# Designing an antibody Fv against a glycine cleavage H protein

The target is the probable glycine cleavage system H protein from Natronomonas pharaonis.

Target sequence: MSFDVPADRRYLESHEWAQPDDDVVRVGITDFAQDELGDIVFVELPSVGDRIEHEAEFGVIESIKAVSDLYAPVSGEVVAVNDDLEDAPELVNDDPFGDGWLLEVEADGDDYESLLTADEYEAQIA

Starting Fv, numbered sequentially along each chain: VH: QVQLVQSGAEVKKPGASVKVSCKASGYTLTLSKVNWVRQAPGQGLEWMGEISSSLGTAYYDEKFQGRVTMTRDTSISTAYMELSRLRSDDTAVYYCARKELSILSNEIYWGQGTTVTVSS VL: DIQMTQSPSFLSASVGDRVTITCRASQSIKRRLAWYQQKPEKAPKRLIYKGRWLDSGVPSRFSGSGSGTEFTLTISSLQPEDFATYYCQQKSFSTSTFGQGTKLEIK

Backbone model:
């Protein structure tokens, strides 16, 4: 069984992804992580205007069997959060790289370049 | 299985410094944080600070700011806590606790503790 | 800084009793609270994290509840091995605070 690992983004060892798009970076969790967690029932996210820091907790994700902290792949100011996850947290399971996104940040450092490439992350979960 | 082994007991005089080590063995993630917690005889647990293994960034409780330094050497999977200008009320057992940073784990591992006695 | 206050400081109980320990935070910590058990001359052992989630291998007689500023640890039917000191701990980004502890003794 293989998991999708898109090459258009980079990955934190803790299973979050960061996808740059112009001056913002979109953040979510991987297909591997959602599969291991099981059915997602709740996601706690920061508010627009909050700051998150590279490798620091920014939120919480809860499945039917586990609860975990979410760790920031990049530092920056939160400019958007996925409000759909309040009513439909299963989007994280169904479309982890698309509609299951968590938040967007205006990144203010070079942390993205330190993240794992898709090939490096794929080797980690092999 | 991660195991944390701390350095041995220390006896120090007031005014001296002590440096306690905390070595992780087994499978470890590089993305982790090490907390230091102490406990004086007959007293409760007291958080001293934490250090990021990957970044080396440390945060200290205000009580210890200016006297404590936390460092690590990732090549040997070891964290250190140094407390300077020791006083008799620094007599305590010093613990390290390591949390791996992963969505898929909430594991926390504790060292066995290091007894530091400060007496004249 | 966030202060954590436990009550009671001491509790005397018999095997089979239901026991409740309370922890109050000086400001909201949402669900970022852990419960620890410590026996003499041993490192603390985490029982519960994130307010109510049991650590692996912790008996189901232990449960946690609460959010915001008030949290409880409940032992539904006390066993001989449960006589210990219990601590709550809050953890924020850069700081952490333990409660002062609750010593649970056999009556």
């Amino acid at each position: 069984m293989s998991f999708d690992v898109p090459a258009d983004r980079r990955y934190l060892e803790s299973h979050e992804w960061a996808q740059p798009d112009d001056d913002v970076v979109r953040v979510g969790i991987t297909d591997f992580a959602q599969d291991e967690l099981g059915d997602i029932v709740f996601v706690e996210l920061p508010s627009v205007g909050d700051r998150i820091e590279h490798e620091a907790e920014f939120g919480v994700i809860e499945s039917i069997k586990a609860v975990s902290d979410l760790y920031a792949p990049v530092s920056g100011e939160v400019v958007a959060v996925n409000d759909d996850l309040e009513d439909a947290p299963e989007l994280v399971n169904d479309d982890p790289f698309g509609d299951g996104w968590l938040l967007e940040v205006e990144a203010d450092g070079d942390d993205y370049e330190s993240l794992l490439t898709a090939d490096e992350y794929e080797a980690q979960i092999a | 299985q991660v195991q944390l082994v701390q350095s041995g007991a220390e006896v120090k005089k007031p005014g001296a410094s002590v440096k306690v080590s905390c070595k992780a063995s087994g499978y470890t993630l590089t993305l982790s944080k090490v907390n230091w917690v102490r406990q004086a005889p007959g007293q409760g647990l007291e958080w001293m600070g934490e250090i990021s293994s990957s970044l080396g960034t440390a945060y200290y409780d205000e009580k210890f700011q200016g006297r404590v330094t936390m460092t690590r050497d990732t090549s040997i999977s070891t964290a250190y806590m140094e407390l300077s200008r020791l006083r008799s009320d620094d007599t305590a057992v010093y613990y390290c606790a390591r949390k791996e940073l992963s969505i898929l784990s909430n594991e926390i591992y504790w060292g066995q503790g290091t007894t530091v006695t400060v007496s004249s | 800084d966030i202060q954590m206050t436990q009550s009671p400081s001491f509790l005397s109980a018999s095997v089979g009793d239901r026991v409740t320990i309370t922890c109050r935070a000086s400001q909201s910590i949402k669900r970022r609270l852990a419960w620890y058990q410590q026996k003499p001359e041993k490192a603390p052992k985490r029982l519960i994290y994130k307010g109510r989630w049991l650590d692996s291998g912790v008996p189901s007689r232990f449960s946690g509840s609460g959010s915001g500023t008030e949290f409880t640890l409940t032992i539904s039917s006390l066993q001989p091995e449960d006589f210990a000191t219990y601590y709550c701990q809050q953890k924020s980004f850069s700081t952490s605070t333990f409660g002062q502890g609750t010593k649970l003794e056999i009556k």

However plausible they look, all structures and binding effects here are computed, not measured.

## The heavy-chain loops

Problem: Heavy-chain S52 only grazes target E55. Is the effect of S52N on predicted affinity enhancing, neutral or detrimental?

Solution: Neutral, so the starting design remains the template, the best design so far on which each step builds. The longer asparagine hydrogen-bonds to target E55, but heavy-chain L31 loses its packing there, which may cancel the gain.

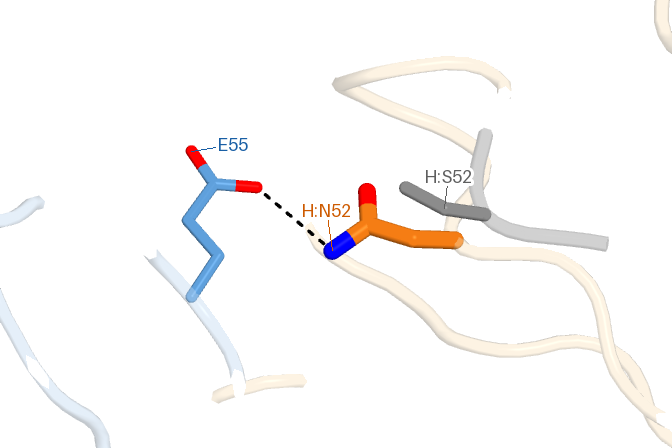
Heavy-chain S52N beside target E55, with the old side chain gray, the new one orange and the target blue. Only one of the repeated predictions is pictured each time, with dashes for its possible hydrogen bonds; a bond that most other predictions lack is treated as absent in the text.

Problem: Heavy-chain L31 rests against target L12, E13, S14 and E55, and heavy-chain L101 against target Y71. How does binding shift, if at all, with L31H and L101I?

Solution: Predicted binding shifts slightly upward, and both substitutions enter the template. H31 touches and hydrogen-bonds to target E13, while I101 stays against target Y71. A polar ring probably suits the acidic neighbourhood better than leucine, though neither change is tested alone.

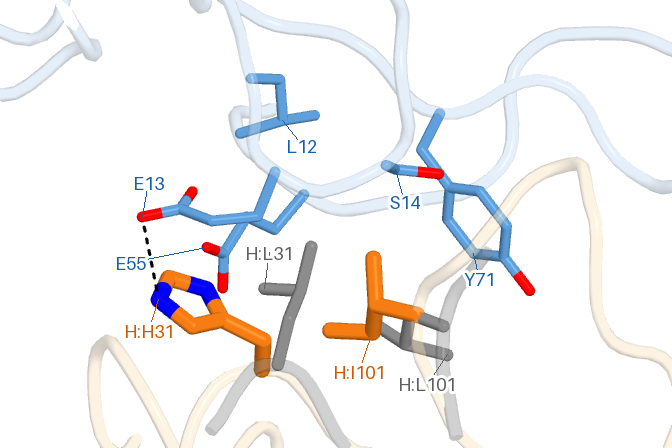
Heavy-chain L31H and L101I with target L12, E13, S14, E55 and Y71.

## The light-chain loops and their heavy-chain neighbours

Problem: Light-chain K30 just brushes target E44. Suppose K30Y were present. Would the Fv become a poorer binder?

Solution: No, it is predicted to be about as good, and the template stands. Tyrosine lies against target F42 and E44, but heavy-chain H31 loses its hydrogen bond to target E13, so gains and losses may balance.

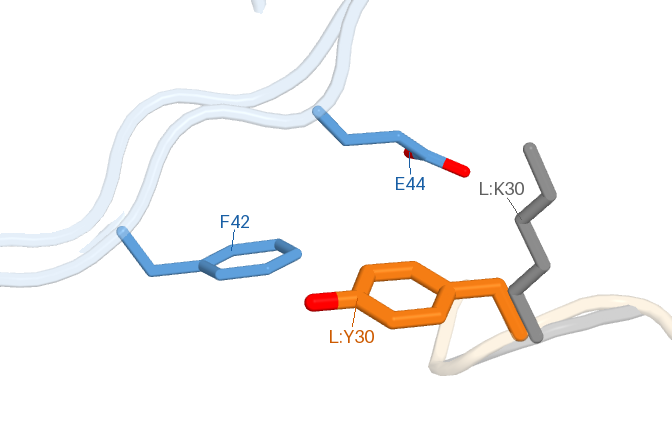
Light-chain K30Y with target F42 and E44.

Problem: Heavy-chain S102 hydrogen-bonds through its backbone to target S14, light-chain R32 forms a salt bridge with target E44, and light-chain F93 grazes target E57. How would you classify S102D, R32S and F93S together: enhancing, neutral or detrimental?

Solution: Neutral in the prediction, and none is kept. D102 retains the backbone bond, S32 loses the salt bridge, and S93 hardly reaches the target. New heavy-chain hydrogen bonds to target E55 and Y71 may compensate.

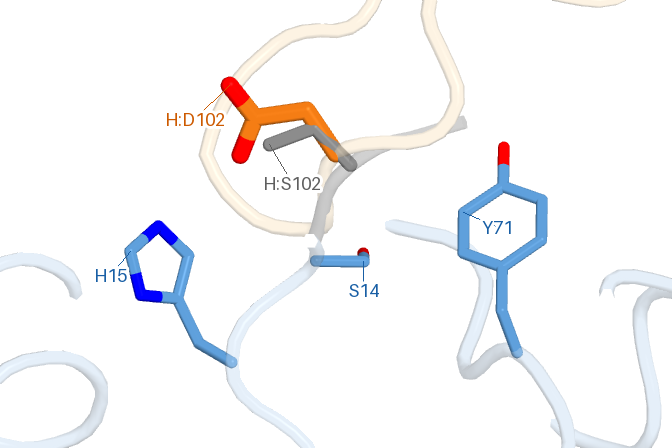
Heavy-chain S102D with target S14, H15 and Y71.

Problem: Heavy-chain S52 skims target E55, heavy-chain L55 leans on target H54, and light-chain F93 skims target E57. Does binding shift with S52N, L55T and F93V?

Solution: It is predicted to shift upward, and all three join the template. N52 hydrogen-bonds to target E55, T55 makes only glancing contact, and the compact V93 settles against target E57. Since S52N alone is neutral on the starting design, the gain probably depends on its companions or the newer template.

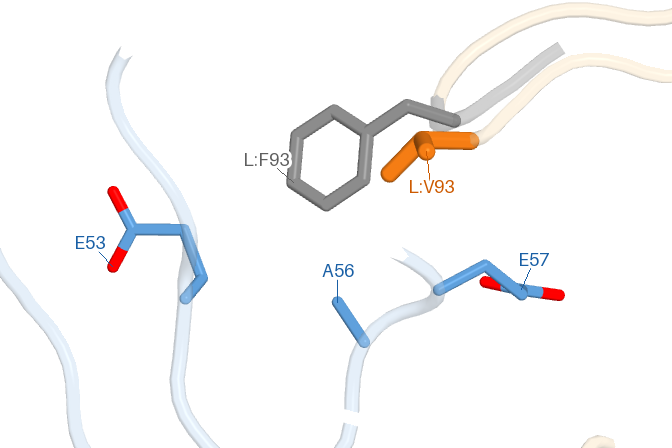
Light-chain F93V with target E53, A56 and E57.

Problem: Heavy-chain K33 forms a salt bridge with target E57, and heavy-chain I101 touches target Y71. Suppose we make K33H and I101F. Is the binder poorer?

Solution: No, modelled binding is much as before, and the template is unchanged. H33 bonds to the backbone of target E55 and touches Y71, while F101 spreads across target L12, S14, E55 and Y71. The extra packing may only repay the loss of the lysine's salt bridge.

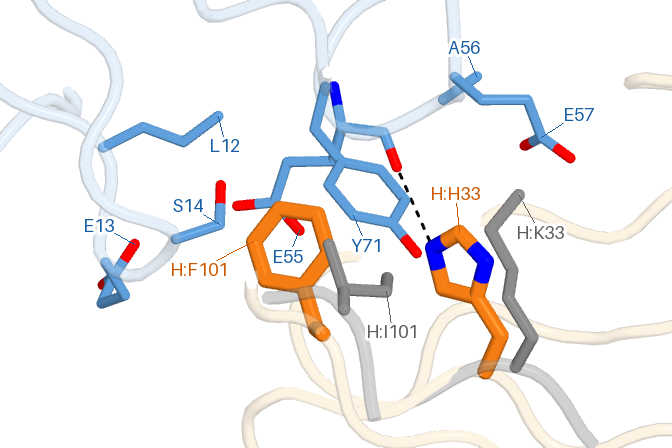
Heavy-chain K33H and I101F with target L12, S14, E55, E57 and Y71.

Problem: Light-chain R31 touches target F42, light-chain W53 covers target E62, K65, A66 and V67, and light-chain V93 meets target E57. Are R31G, W53R and V93Y together enhancing, neutral or detrimental?

Solution: Detrimental to predicted affinity, so all are dropped. G31 loses contact, and Y93 lies against target E53 and A56. R53 bonds to the backbone of target K65 and pairs with E62, but light-chain R52 loses its own bridge there, and heavy-chain H31 loses its hydrogen bonds. The arginine may merely displace a neighbour, though blame cannot be assigned to one substitution.

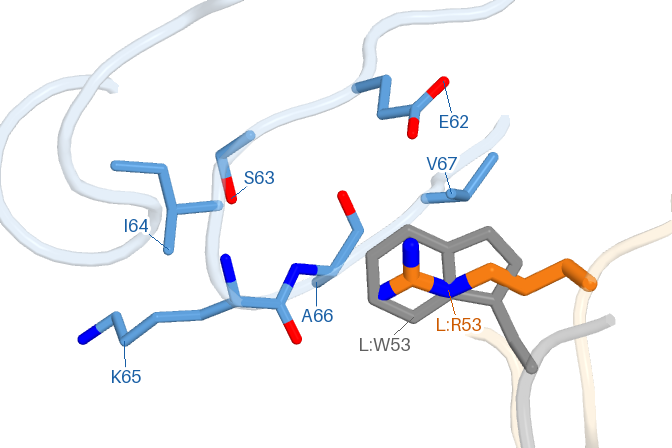
Light-chain W53R with target residues E62 through V67.

## Around target E55, E13 and S14

Problem: Heavy-chain S54 scarcely reaches target E55. Can you tell how binding shifts, if at all, with S54H?

Solution: Computed binding shifts slightly upward, and the template takes the substitution. Histidine both presses against target E55 and hydrogen-bonds to it, probably because it reaches farther than serine. Heavy-chain K33 gains a bond to that residue's backbone, while heavy-chain H31 loses its bond to the same glutamate.

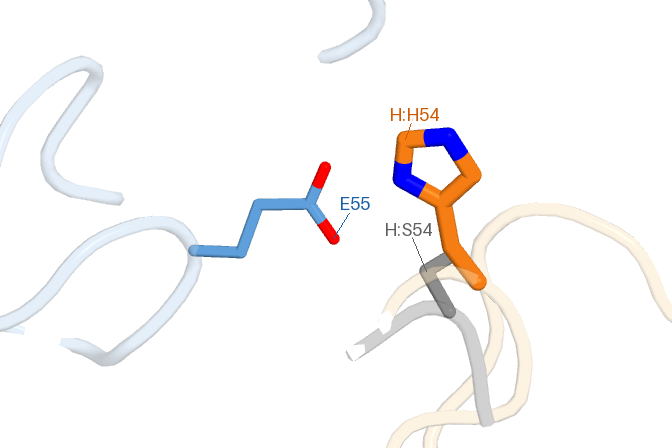
Heavy-chain S54H with target E55.

Problem: Heavy-chain H31 hydrogen-bonds to target E13, while heavy-chain K33 holds target E57 and the E55 backbone. Would H31K with K33Y make a poorer binder?

Solution: No, one expected to be about as good, and neither is kept. K31 forms a salt bridge with target E13, and Y33 preserves the backbone bond. Light-chain K91 takes over the bridge to target E57, which may explain the even result.

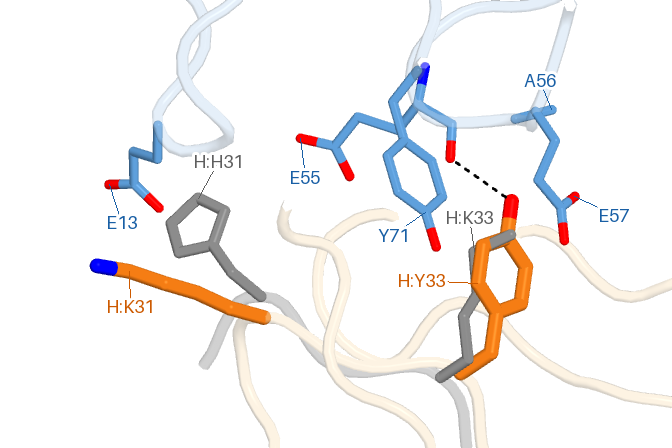
Heavy-chain H31K and K33Y with target E13, E55, A56, E57 and Y71.

Problem: Heavy-chain S102 now only brushes target S14, H15 and Y71. Classify S102N: enhancing, neutral or detrimental?

Solution: Enhancing, by prediction, and it enters the template. The backbones of heavy-chain N102 and I103 gain hydrogen bonds to target S14. Asparagine may help by settling the loop's shape, but serine and aspartate make the same backbone bond in some designs, so the contacts explain this only partly.

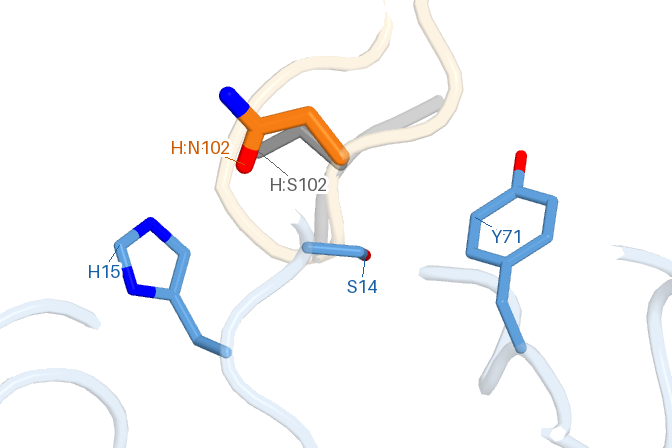
Heavy-chain S102N with target S14, H15 and Y71.

## Salt bridges to target E62 and E57

Problem: Light-chain R31 now forms a salt bridge with target E62. Which way, if any, does binding move with R31G alone?

Solution: Predicted binding hardly moves, and the template keeps arginine. Glycine makes no lasting contact, but light-chain R52 still pairs with target E62, so the lost bridge is probably redundant.

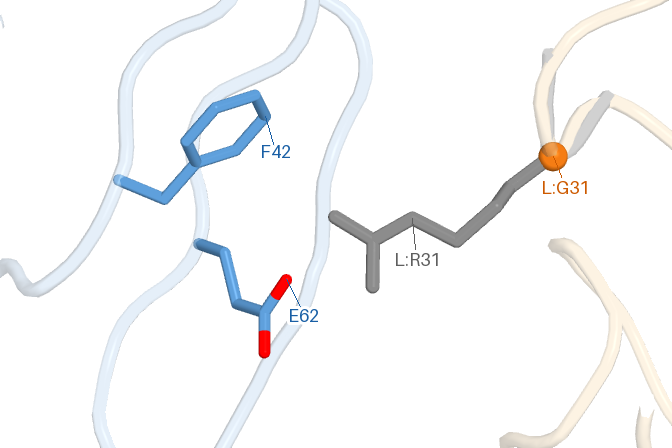
Light-chain R31G with target F42 and E62.

Problem: Heavy-chain K33 still holds target E57 and the E55 backbone. Suppose K33Y comes alone. Does binding suffer?

Solution: No, it is modelled as about equal, and lysine stays. Tyrosine keeps the backbone bond and lies against target E55. Heavy-chain E50 also no longer sits close to the like-charged target E57, so packing and reduced repulsion may offset the missing salt bridge.

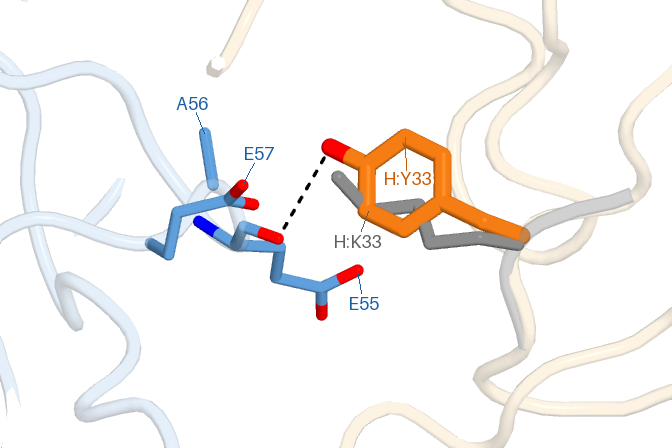
Heavy-chain K33Y with target E55, A56 and E57.

## CDR-H3 and the surrounding loops

Problem: Heavy-chain H54 touches and hydrogen-bonds to target E55, and the heavy-chain N102 backbone bonds to target S14. Is H54S with N102D enhancing, neutral or detrimental?

Solution: Detrimental to computed affinity, so the template stands. S54 hardly reaches target E55, whereas D102 keeps its backbone bond. Undoing the helpful histidine probably contributes, and adding negative charge near an acidic target might too.

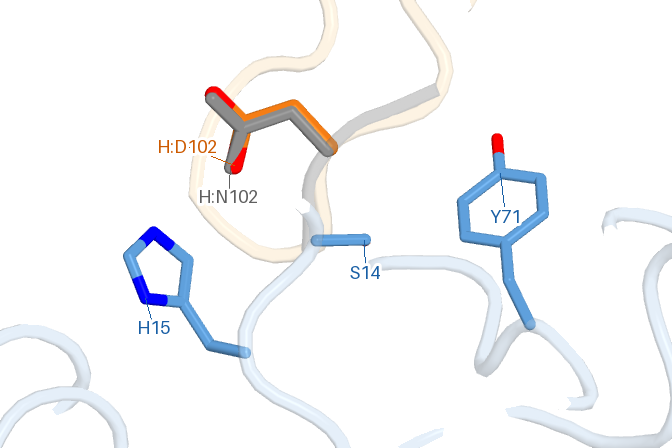
Heavy-chain N102D with target S14, H15 and Y71.

Problem: Heavy-chain N106 hydrogen-bonds to target S68 and the V67 backbone, and light-chain K30 rests on target E44. How does binding shift with N106Y and K30H?

Solution: No real shift is predicted, and neither is adopted. H30 still rests on target E44, but Y106 has no stable partner. The contacts do not explain why losing the asparagine's bonds costs so little.

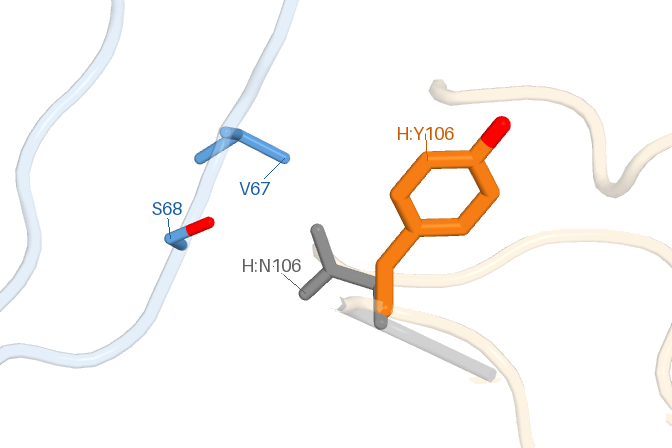
Heavy-chain N106Y with target V67 and S68.

Problem: Heavy-chain H31 hydrogen-bonds to target E13 and E55, light-chain R52 pairs with target E62, and light-chain W53 covers target E62 and K65 through V67. With H31R, R52N and W53F present, would the Fv bind more poorly?

Solution: No, it is expected to bind about as well, and the template remains. Heavy-chain R31 forms salt bridges with target E13 and E55, while N52 loses contact and the smaller F53 misses target K65. Gains on one chain may balance losses on the other.

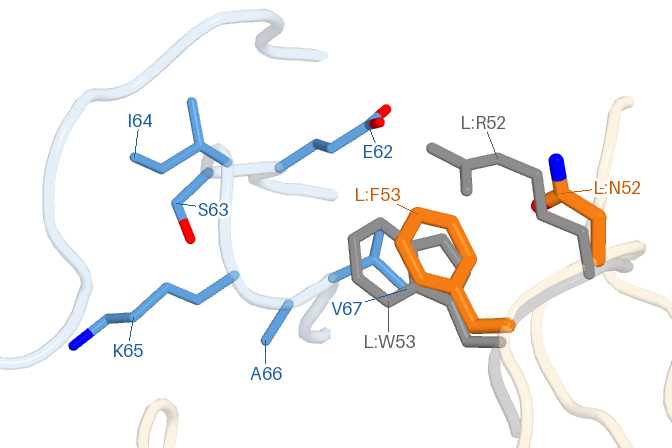
Light-chain R52N and W53F with target residues E62 through V67.

Problem: Heavy-chain H31 bonds to target E13 and E55, and the heavy-chain N102 backbone to target S14. Would you call H31R with N102D enhancing, neutral or detrimental?

Solution: Neutral for predicted affinity, and neither is retained. R31 again bridges both glutamates, while heavy-chain D102 and I103 each lose a backbone bond to target S14. Better charge pairing may be offset by a looser loop.

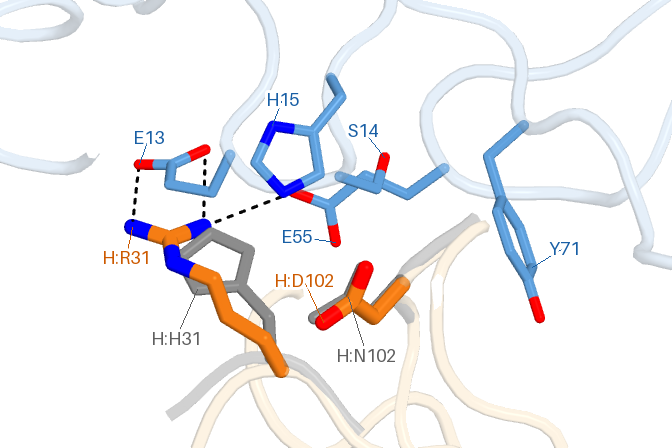
Heavy-chain H31R and N102D with target E13, S14, H15, E55 and Y71.

## The whole interface

The best design carries heavy-chain L31H, S52N, S54H, L55T, L101I and S102N, with light-chain F93V. It is predicted to bind far better than the starting Fv, and its interface is modelled with confidence.

Final Fv: VH: QVQLVQSGAEVKKPGASVKVSCKASGYTLTHSKVNWVRQAPGQGLEWMGEINSHTGTAYYDEKFQGRVTMTRDTSISTAYMELSRLRSDDTAVYYCARKEINILSNEIYWGQGTTVTVSS VL: DIQMTQSPSFLSASVGDRVTITCRASQSIKRRLAWYQQKPEKAPKRLIYKGRWLDSGVPSRFSGSGSGTEFTLTISSLQPEDFATYYCQQKSVSTSTFGQGTKLEIK

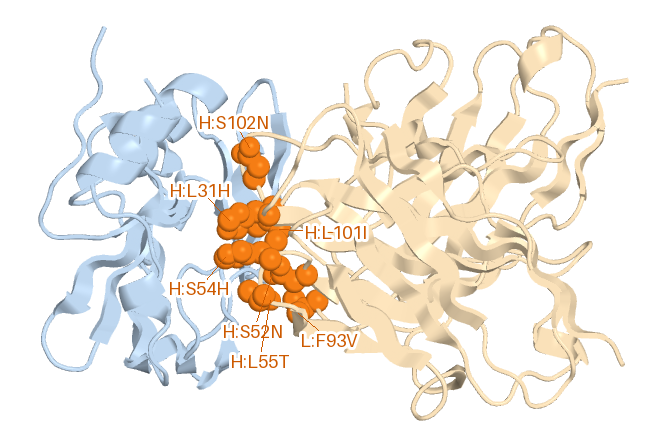
The final complex, with the target pale blue, the binder pale orange and the substituted side chains as orange spheres.

What does this target want? The models place hydrophobic heavy-chain I103 and L104 against target H15, I29, F32, L37, I61 and L70, with backbone bonds from the loop to target S14 and S68. Neither position is varied, so their importance is inferred from contacts. Beside them, the predictions favor asparagine over serine at heavy-chain 102, with a hydrophobic residue at 101 covering target Y71.

Around target E13 and E55, they favor hydrogen-bond donors with some reach: heavy-chain H31, N52 and H54, of which only H54 shows a benefit alone. On the light chain, the favored design keeps basic R32, K50 and R52 facing target E44, D69 and E62, an aromatic residue at 53 over target V67, and compact valine at 93.

The predictions disfavor heavy-chain H54S with N102D, and light-chain R31G, W53R and V93Y together, although R31G alone is tolerated. They also give little reason to add aromatic bulk or a new salt bridge at the expense of existing contacts.